# Editing a minibinder against a DUF4031 protein

The target was a DUF4031 domain-containing protein from Pseudonocardiales.

Target sequence: MTVYVDDAMIAATVGRLTSRWSHLIADDQAELHAFAARLGLRLAWFQHPTRTGKPRATPGSCAAENWHYDLTSGKRAQAIRLGAVPVTRRHMVAIINRRYEESR

Starting binder: SPEERKLRALNRLFARIMDLLKEGADRGMSKNRNNILMQVADALTENEDIAGLRELIDVIRAGTEEALLRFVDRHPDAKRRYERVVEELSQ

The two are predicted to dock like this:
């Protein structure tokens, strides 16, 4: 059971809020939702590419494996204190790609 | 535990601030002001500054630049983040 947070810090507006955003993922969605609840994130903030993608990802595609929560810098710091493993954005992409390859 | 109570307090205050900023955006708060307030809230969260977060709620509700400037002058962690964000937005 591992939760990961990247270092993207992308300047953007997400859900009417403007910040620098990083990404929170986990080995499976149940783990991700449980960890996000500890961070006080709402389930409604969950990003699943087949539901919230622009364009929406096709179920079963590699893009569909990029389910995550967006974290502000303060929440990223909190996530690391709670045991999330900090990774680079490149490393997170590799984790997602490996998950897709293993699921085919 | 005291650590769990602190985490719950931080989470509750952060969620409250998020709701206030979304409401502000819906009522016409500028992206720049939204960004500044979010970054200030982030700095206070990083430092686990519960009292600062409570005070920030009152500042957001007041809605004036004067209230924000007085707040950041009293809170060094907020001030550093405020100055950085304002500088970034001016470029």

All structures and binding outcomes here were predicted by computation, and none has been measured.

## Trial 1

D42H replaced an aspartate on the binder's second helix that hydrogen-bonded to target T72 and S73 and to the backbone of S73 and G74. Predicted binding strength fell sharply, and the variant could not be placed reliably on the target. A small carboxylate is well suited to gathering hydroxyls and backbone amides at the start of a helix, and a histidine ring probably could not do that job.

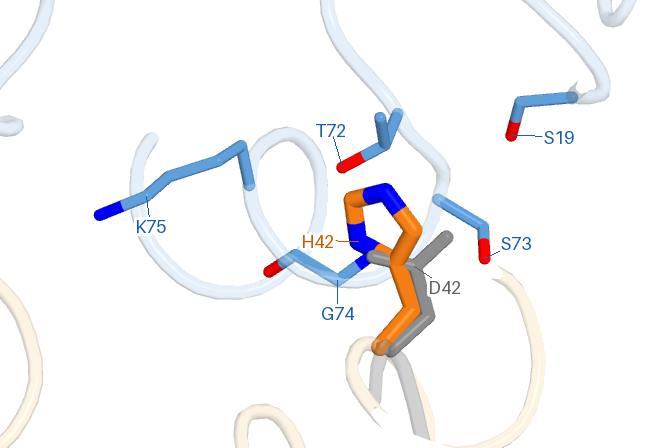
D42H laid onto the earlier pose near target T72, S73 and G74, with the old side chain gray, the new one orange and target residues blue. Dashes in these pictures mark polar contacts in a single prediction; some don't hold up in repeat predictions, and the text doesn't count them.

## Trial 2

D19N, K22W, D26Y and K31Y came together. Binder D19 and D26 had formed salt bridges with target R42 and R16, while K22 lay against target L17 and K31 grazed T13 and T18. Set against the working design, the variant was predicted to bind less well, and its position was uncertain. Losing the acidic partners of those arginines may have mattered, as may the added bulk.

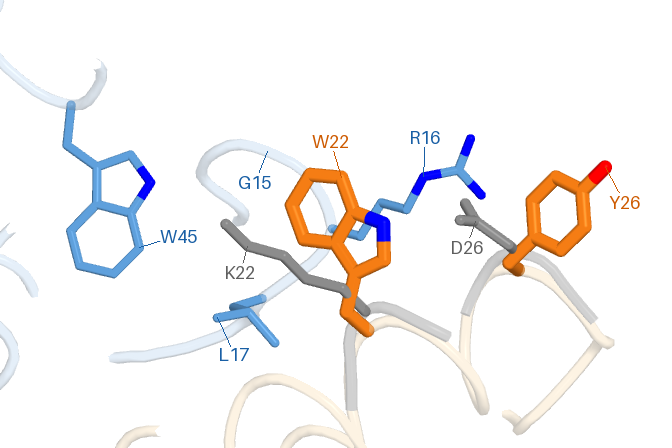
K22W and D26Y near target R16 and L17.

## Trial 3

L7I, L21F and D42Q changed a leucine resting on target Q78 and L82, another brushing target L17, and the aspartate at target T72 to G74. The variant was expected to bind far less strongly than the working design, and no dependable arrangement emerged. Given the first trial, I would suspect the loss of D42, though the other edits could have contributed.

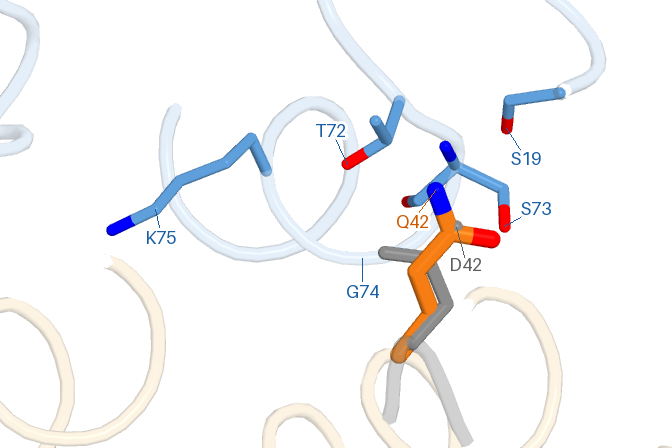
D42Q laid onto the earlier pose beside target T72, S73 and G74.

## Trial 4

K22M, K31P, N34Q and N35L all faced the target's strand around T18. Binder K22 had touched target L17, K31 had skimmed T13 and T18, N34 had hydrogen-bonded to the T18 backbone, and N35 had leaned on T18. With these edits, the binder ranked far above the working design in predicted binding and took its place.

Q34 kept the backbone bond and also reached the side chain of target T18. P31 settled against target T18, L35 against S19, and M22 against R16. Fuller coverage of the strand probably helped, as might removing lysines near an arginine-rich surface, but the contributions could not be separated.

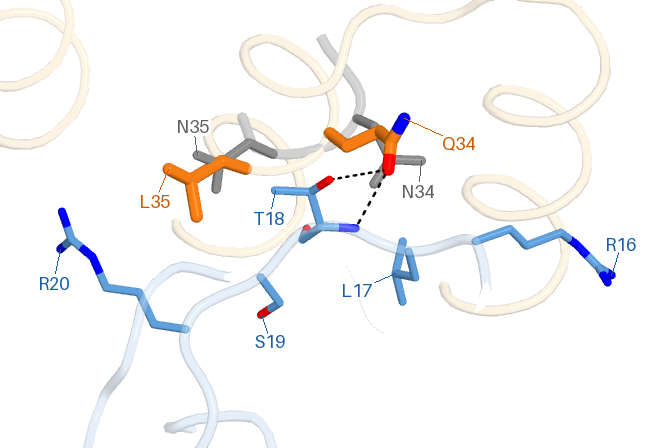
N34Q and N35L along target R16 to R20.

## Trial 5

L10F, Q34D and E88F altered binder residues that had, respectively, touched target Q78, hydrogen-bonded to T18 and paired with R20. The edits were predicted to destabilize the complex severely, leaving its geometry unresolved. Aspartate is shorter than glutamine and cannot donate a side-chain hydrogen bond, and phenylalanine cannot form a salt bridge, so there was more than one plausible cause.

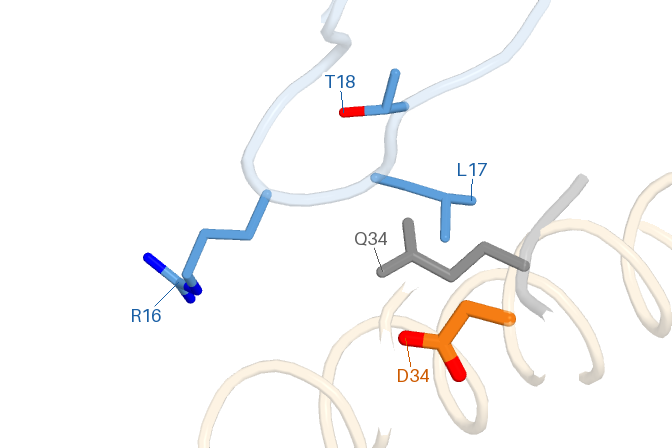
Q34D beside target R16, L17 and T18.

## Trial 6

The edits were N11I, M38H, Q39Y and D42H. Binder N11 had hydrogen-bonded to target K75 and the R38 backbone, M38 lay against target T72, Q39 just reached R20 and S73, and D42 held T72 to G74. Modelled binding weakened greatly, with no trustworthy placement. D42H had been very damaging alone, so this said little about its companions.

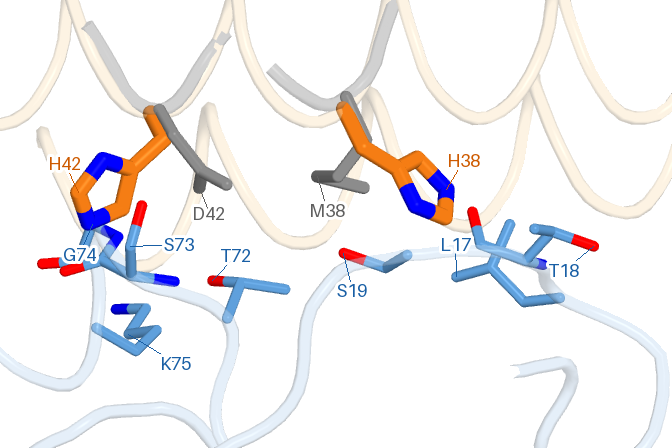
D42H and M38H laid onto the earlier pose near target L17 and T72 to K75.

## Trial 7

N11W, Q34L and M38T replaced the binder's amides at target R38, K75 and T18, and its methionine at target T72. Compared with the working design, predicted binding was far inferior, and the binder found no clear seat. Neither replacement could reproduce an amide's hydrogen bonds, and tryptophan may have been too large beside target L39 and G40.

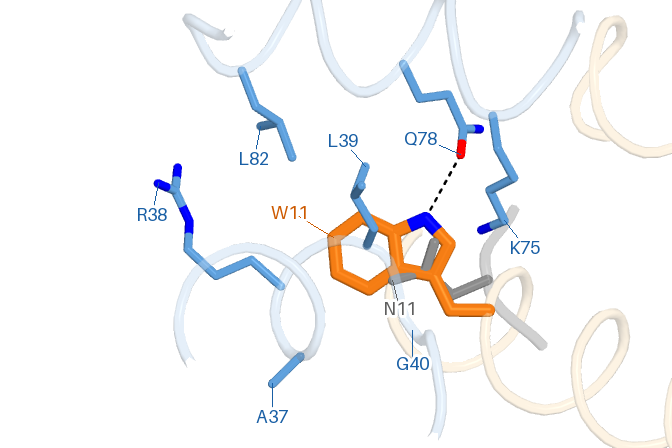
N11W near target R38, L39, G40 and K75.

## Trial 8

F14Y, D26R and E48W changed a ring lying among target W45, T72 and K75, and acids paired with target R16 and R81. The variant was predicted to bind about as strongly as the working design and was not kept.

Y14 gained a hydrogen bond to target T72, R26 put like charge beside R16, and W48 only brushed Q78 and R81. Either the lost salt bridges were worth little, as exposed ones often are, or gains elsewhere offset them.

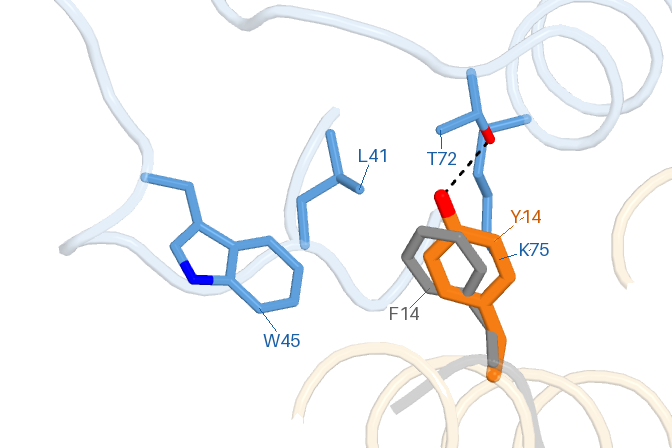
F14Y among target W45, T72 and K75.

## Trial 9

L7E, Q34L, D42E and E88I touched both ends of the interface. Binder L7 had rested on target L82, Q34 had bonded to T18, D42 to T72 through G74, and E88 to R20. In predicted binding, the variant ranked far below the working design.

The binder moved to a different position, with L34 against target V14 and W21 and the other new residues making no lasting contact. Too many anchors had probably gone at once.

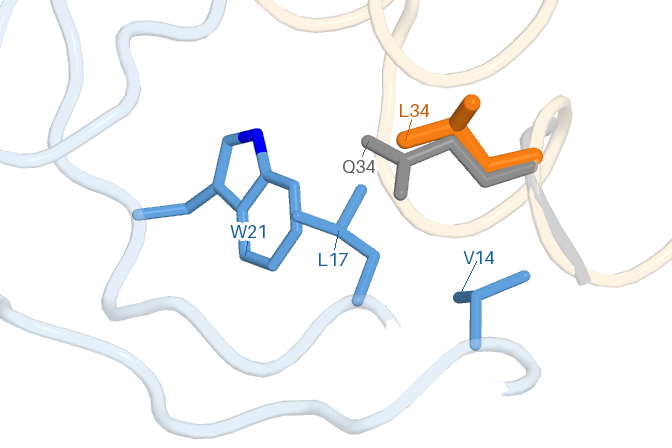
Q34L near target V14, L17 and W21, with the old binder laid onto the variant's pose.

## Trial 10

F14Y, M22K, R81Y and E88M replaced the binder's ring at target W45, T72 and K75, its methionine against R16, an arginine skimming S73, and the acid paired with R20. The modelled complex was greatly destabilized.

Y14 again bonded to target T72 and K22 stayed against R16, but Y81 and M88 made no persistent contact, and binder E46 lost its bond to target S73. The missing salt bridge and a lysine beside an arginine were both plausible costs.

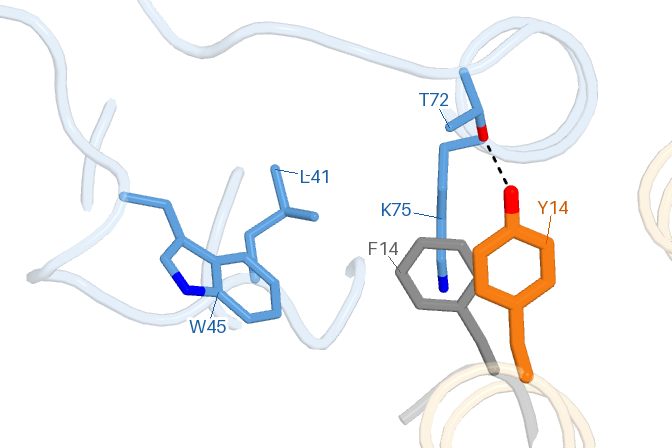
F14Y beside target W45, T72 and K75.

## Trial 11

Q34S alone shortened the glutamine that hydrogen-bonded to both the backbone and side chain of target T18. Predicted binding strength declined. S34 hardly reached T18, and binder P31 and L21 lost their contacts with target T18 and L17. In this setting, serine seemed too short to hold the strand.

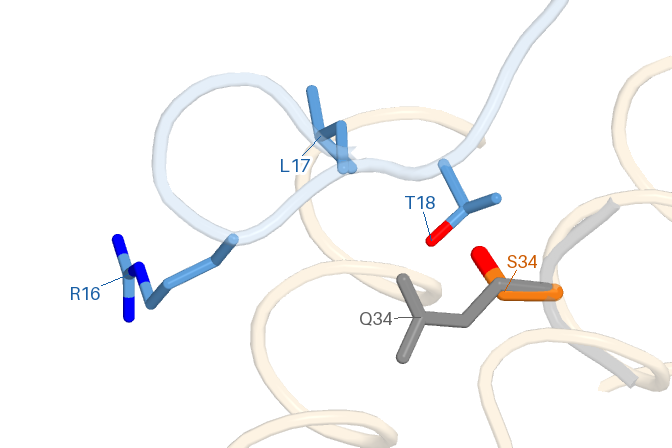
Q34S next to target R16, L17 and T18.

## Trial 12

Q34N restored the starting asparagine in place of that same glutamine at target T18. Against the working design, computed binding was inferior. N34 kept the backbone bond but missed the threonine's side chain, and binder P31 again lost contact with it. Glutamine's extra methylene apparently provided useful reach.

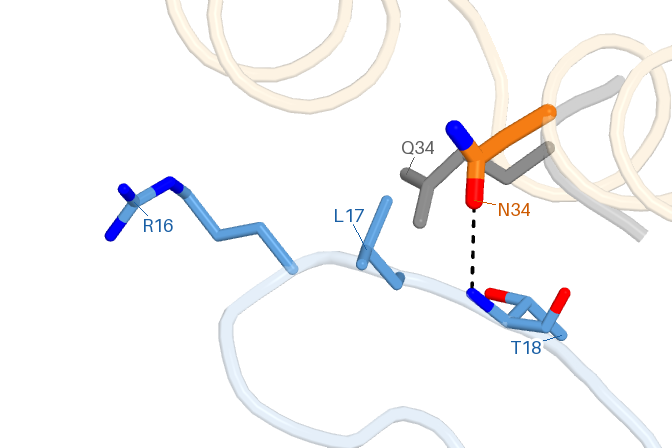
Q34N next to target R16, L17 and T18.

## Trial 13

M22R, D26E, D42E and E46D came next. Binder M22 and D26 had met target R16, D42 held T72 to G74, and E46 hydrogen-bonded to target S73 and, through backbone, to R81. The variant was expected to bind far less strongly, and its placement was unreliable. Every acid kept its charge, so side-chain length may have mattered, although R22 could also have repelled target R16.

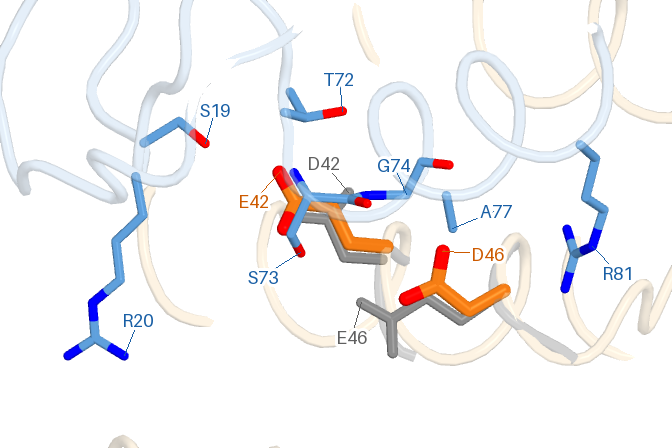
D42E and E46D laid onto the earlier pose near target T72, S73, G74 and R81.

## Trial 14

The edits were F14E, A15S, L35D and T45I. Binder F14 had lain among target W45, T72 and K75, A15 just reached R42, L35 touched S19, and T45 touched G74 and Q78. The variant ranked below the working design in predicted binding.

E14 and D35 formed salt bridges with target K75 and R20, S15 hydrogen-bonded to R42, and I45 touched G74. However, binder D42 lost its bond to target T72, and E46 its bond to S73. The new polar contacts apparently did not repay these losses and the reduced nonpolar surface.

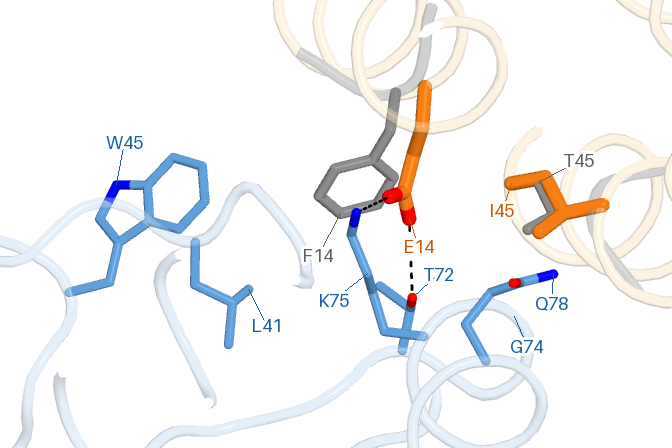
F14E and T45I near target W45, T72, G74, K75 and Q78.

## Trial 15

F14Y, M22Q and E46D changed the binder's ring at target W45, T72 and K75, its methionine at R16, and its glutamate at S73 and R81. They were predicted to destabilize the complex greatly.

Y14 bonded to target T72, Q22 stayed against R16, and D46 paired with R81 but no longer reached S73. Binder T45 left target G74 and Q78, and Q34 lost a bond to T18. Such modest shifts did not clearly explain so large a drop.

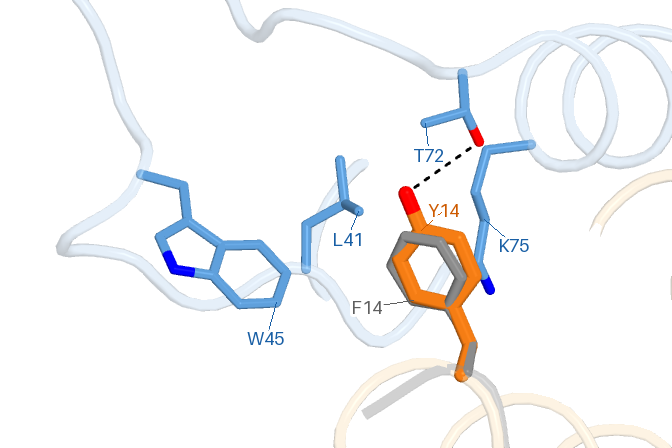
F14Y near target W45, T72 and K75.

## Trial 16

T45L alone replaced a small, polar binder residue lying against target G74 and Q78. Predicted binding strength grew, and this became the working design.

L45 covered target G74 and K75. Binder L7 and N11 regained contacts with target Q78, while F14 drew away from W45 and T72. Glycine leaves room on a helix surface, and leucine probably filled it while meeting the lysine's nonpolar stem. Leucine also favors helices more than threonine does.

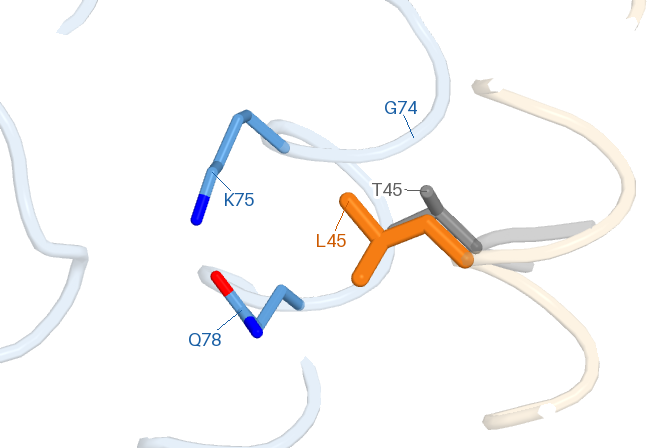
T45L against target G74, K75 and Q78.

## Trial 17

L7H, N11Y, L45I and E46M all faced the target's helices. Binder L7 had touched target Q78 and L82, N11 had bonded to R38, K75 and Q78, L45 covered G74 and K75, and E46 met A77 and R81. Beside the working design, modelled binding was far poorer, with no convincing docking position. Losing N11 was a likely cause, though it was not isolated.

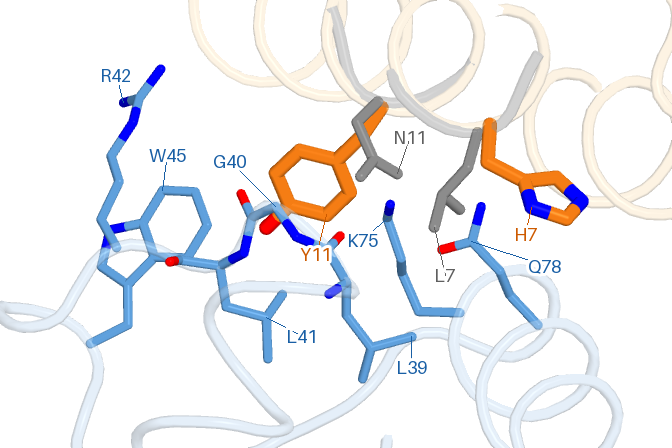
N11Y and L7H laid onto the earlier pose near target G40, K75 and Q78.

## Trial 18

P31K, Q34S and L35F reworked the binder's face toward the strand, where P31 had touched target T18, Q34 had hydrogen-bonded to it, and L35 lay over T18 and S19. The variant was predicted to bind more strongly and became the working design.

K31 and S34 only grazed the strand, but F35 spread across target T18, S19 and R20. Since Q34S alone had hurt in an earlier design, the ring was the likeliest source of the gain, perhaps helped by a smaller neighbor. No variant tested L35F alone.

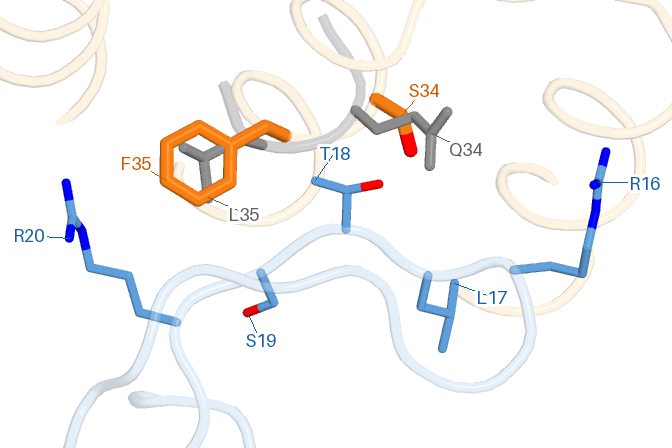
L35F and Q34S along target R16 to R20.

## Trial 19

N11I, A15Q, A25K and D26Y replaced the binder's asparagine at target R38, K75 and Q78, alanines skimming R42 and R16, and the acid paired with R16. The variant ranked far below the working design in predicted binding and could not be positioned with confidence. Isoleucine could not supply N11's side-chain hydrogen bonds, and K25 may have added repulsion near target R16.

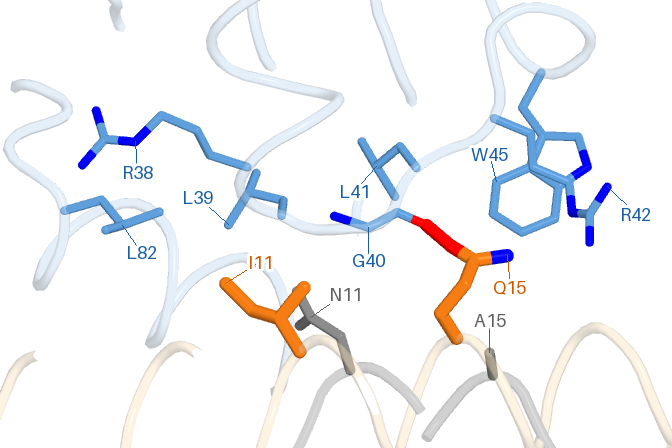
N11I and A15Q near target R38, G40 and R42.

## The final design

The best design came from trial 18 and carried K22M, N34S, N35F and T45L relative to the start. It was predicted to bind far better than the starting binder, with a confidently modelled interface.

Final binder: SPEERKLRALNRLFARIMDLLMEGADRGMSKNRSFILMQVADALLENEDIAGLRELIDVIRAGTEEALLRFVDRHPDAKRRYERVVEELSQ

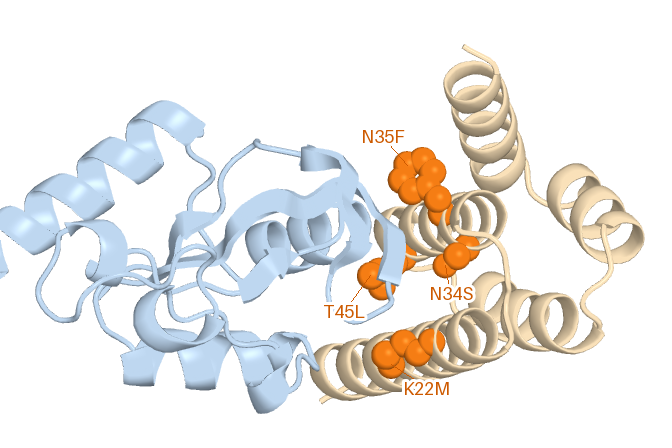
The final complex, with the target pale blue, the binder pale orange and side chains that differ from the start as orange spheres.

## What this target wants

The predictions favored keeping binder D42 against target T72, S73 and G74, and N11 against the target's R38 backbone, K75 and Q78. Every variant that replaced either fared far worse, although only D42H was tested alone.

Around these polar anchors, they favored nonpolar cover: leucine at binder position 45 over target G74 and K75, phenylalanine at 35 over T18 to R20, and methionine at 22 against R16 and L17. Only the leucine's benefit was isolated. Binder L7, F14, M18 and M38 completed that cover. Position 34 depended on context: glutamine beat serine and asparagine beside P31 and L35, yet serine served alongside K31 and F35.

Binder D19, D26, E48 and E88 paired with target R42, R16, R81 and R20, and E46 bonded to S73. D26 and E48 could be replaced in one combination without a net predicted cost, whereas changes at E46 or E88 appeared only in much poorer variants. Overall, the predictions argued against bulky or nonpolar replacements for the polar anchors, and against giving up nonpolar contact just to add salt bridges.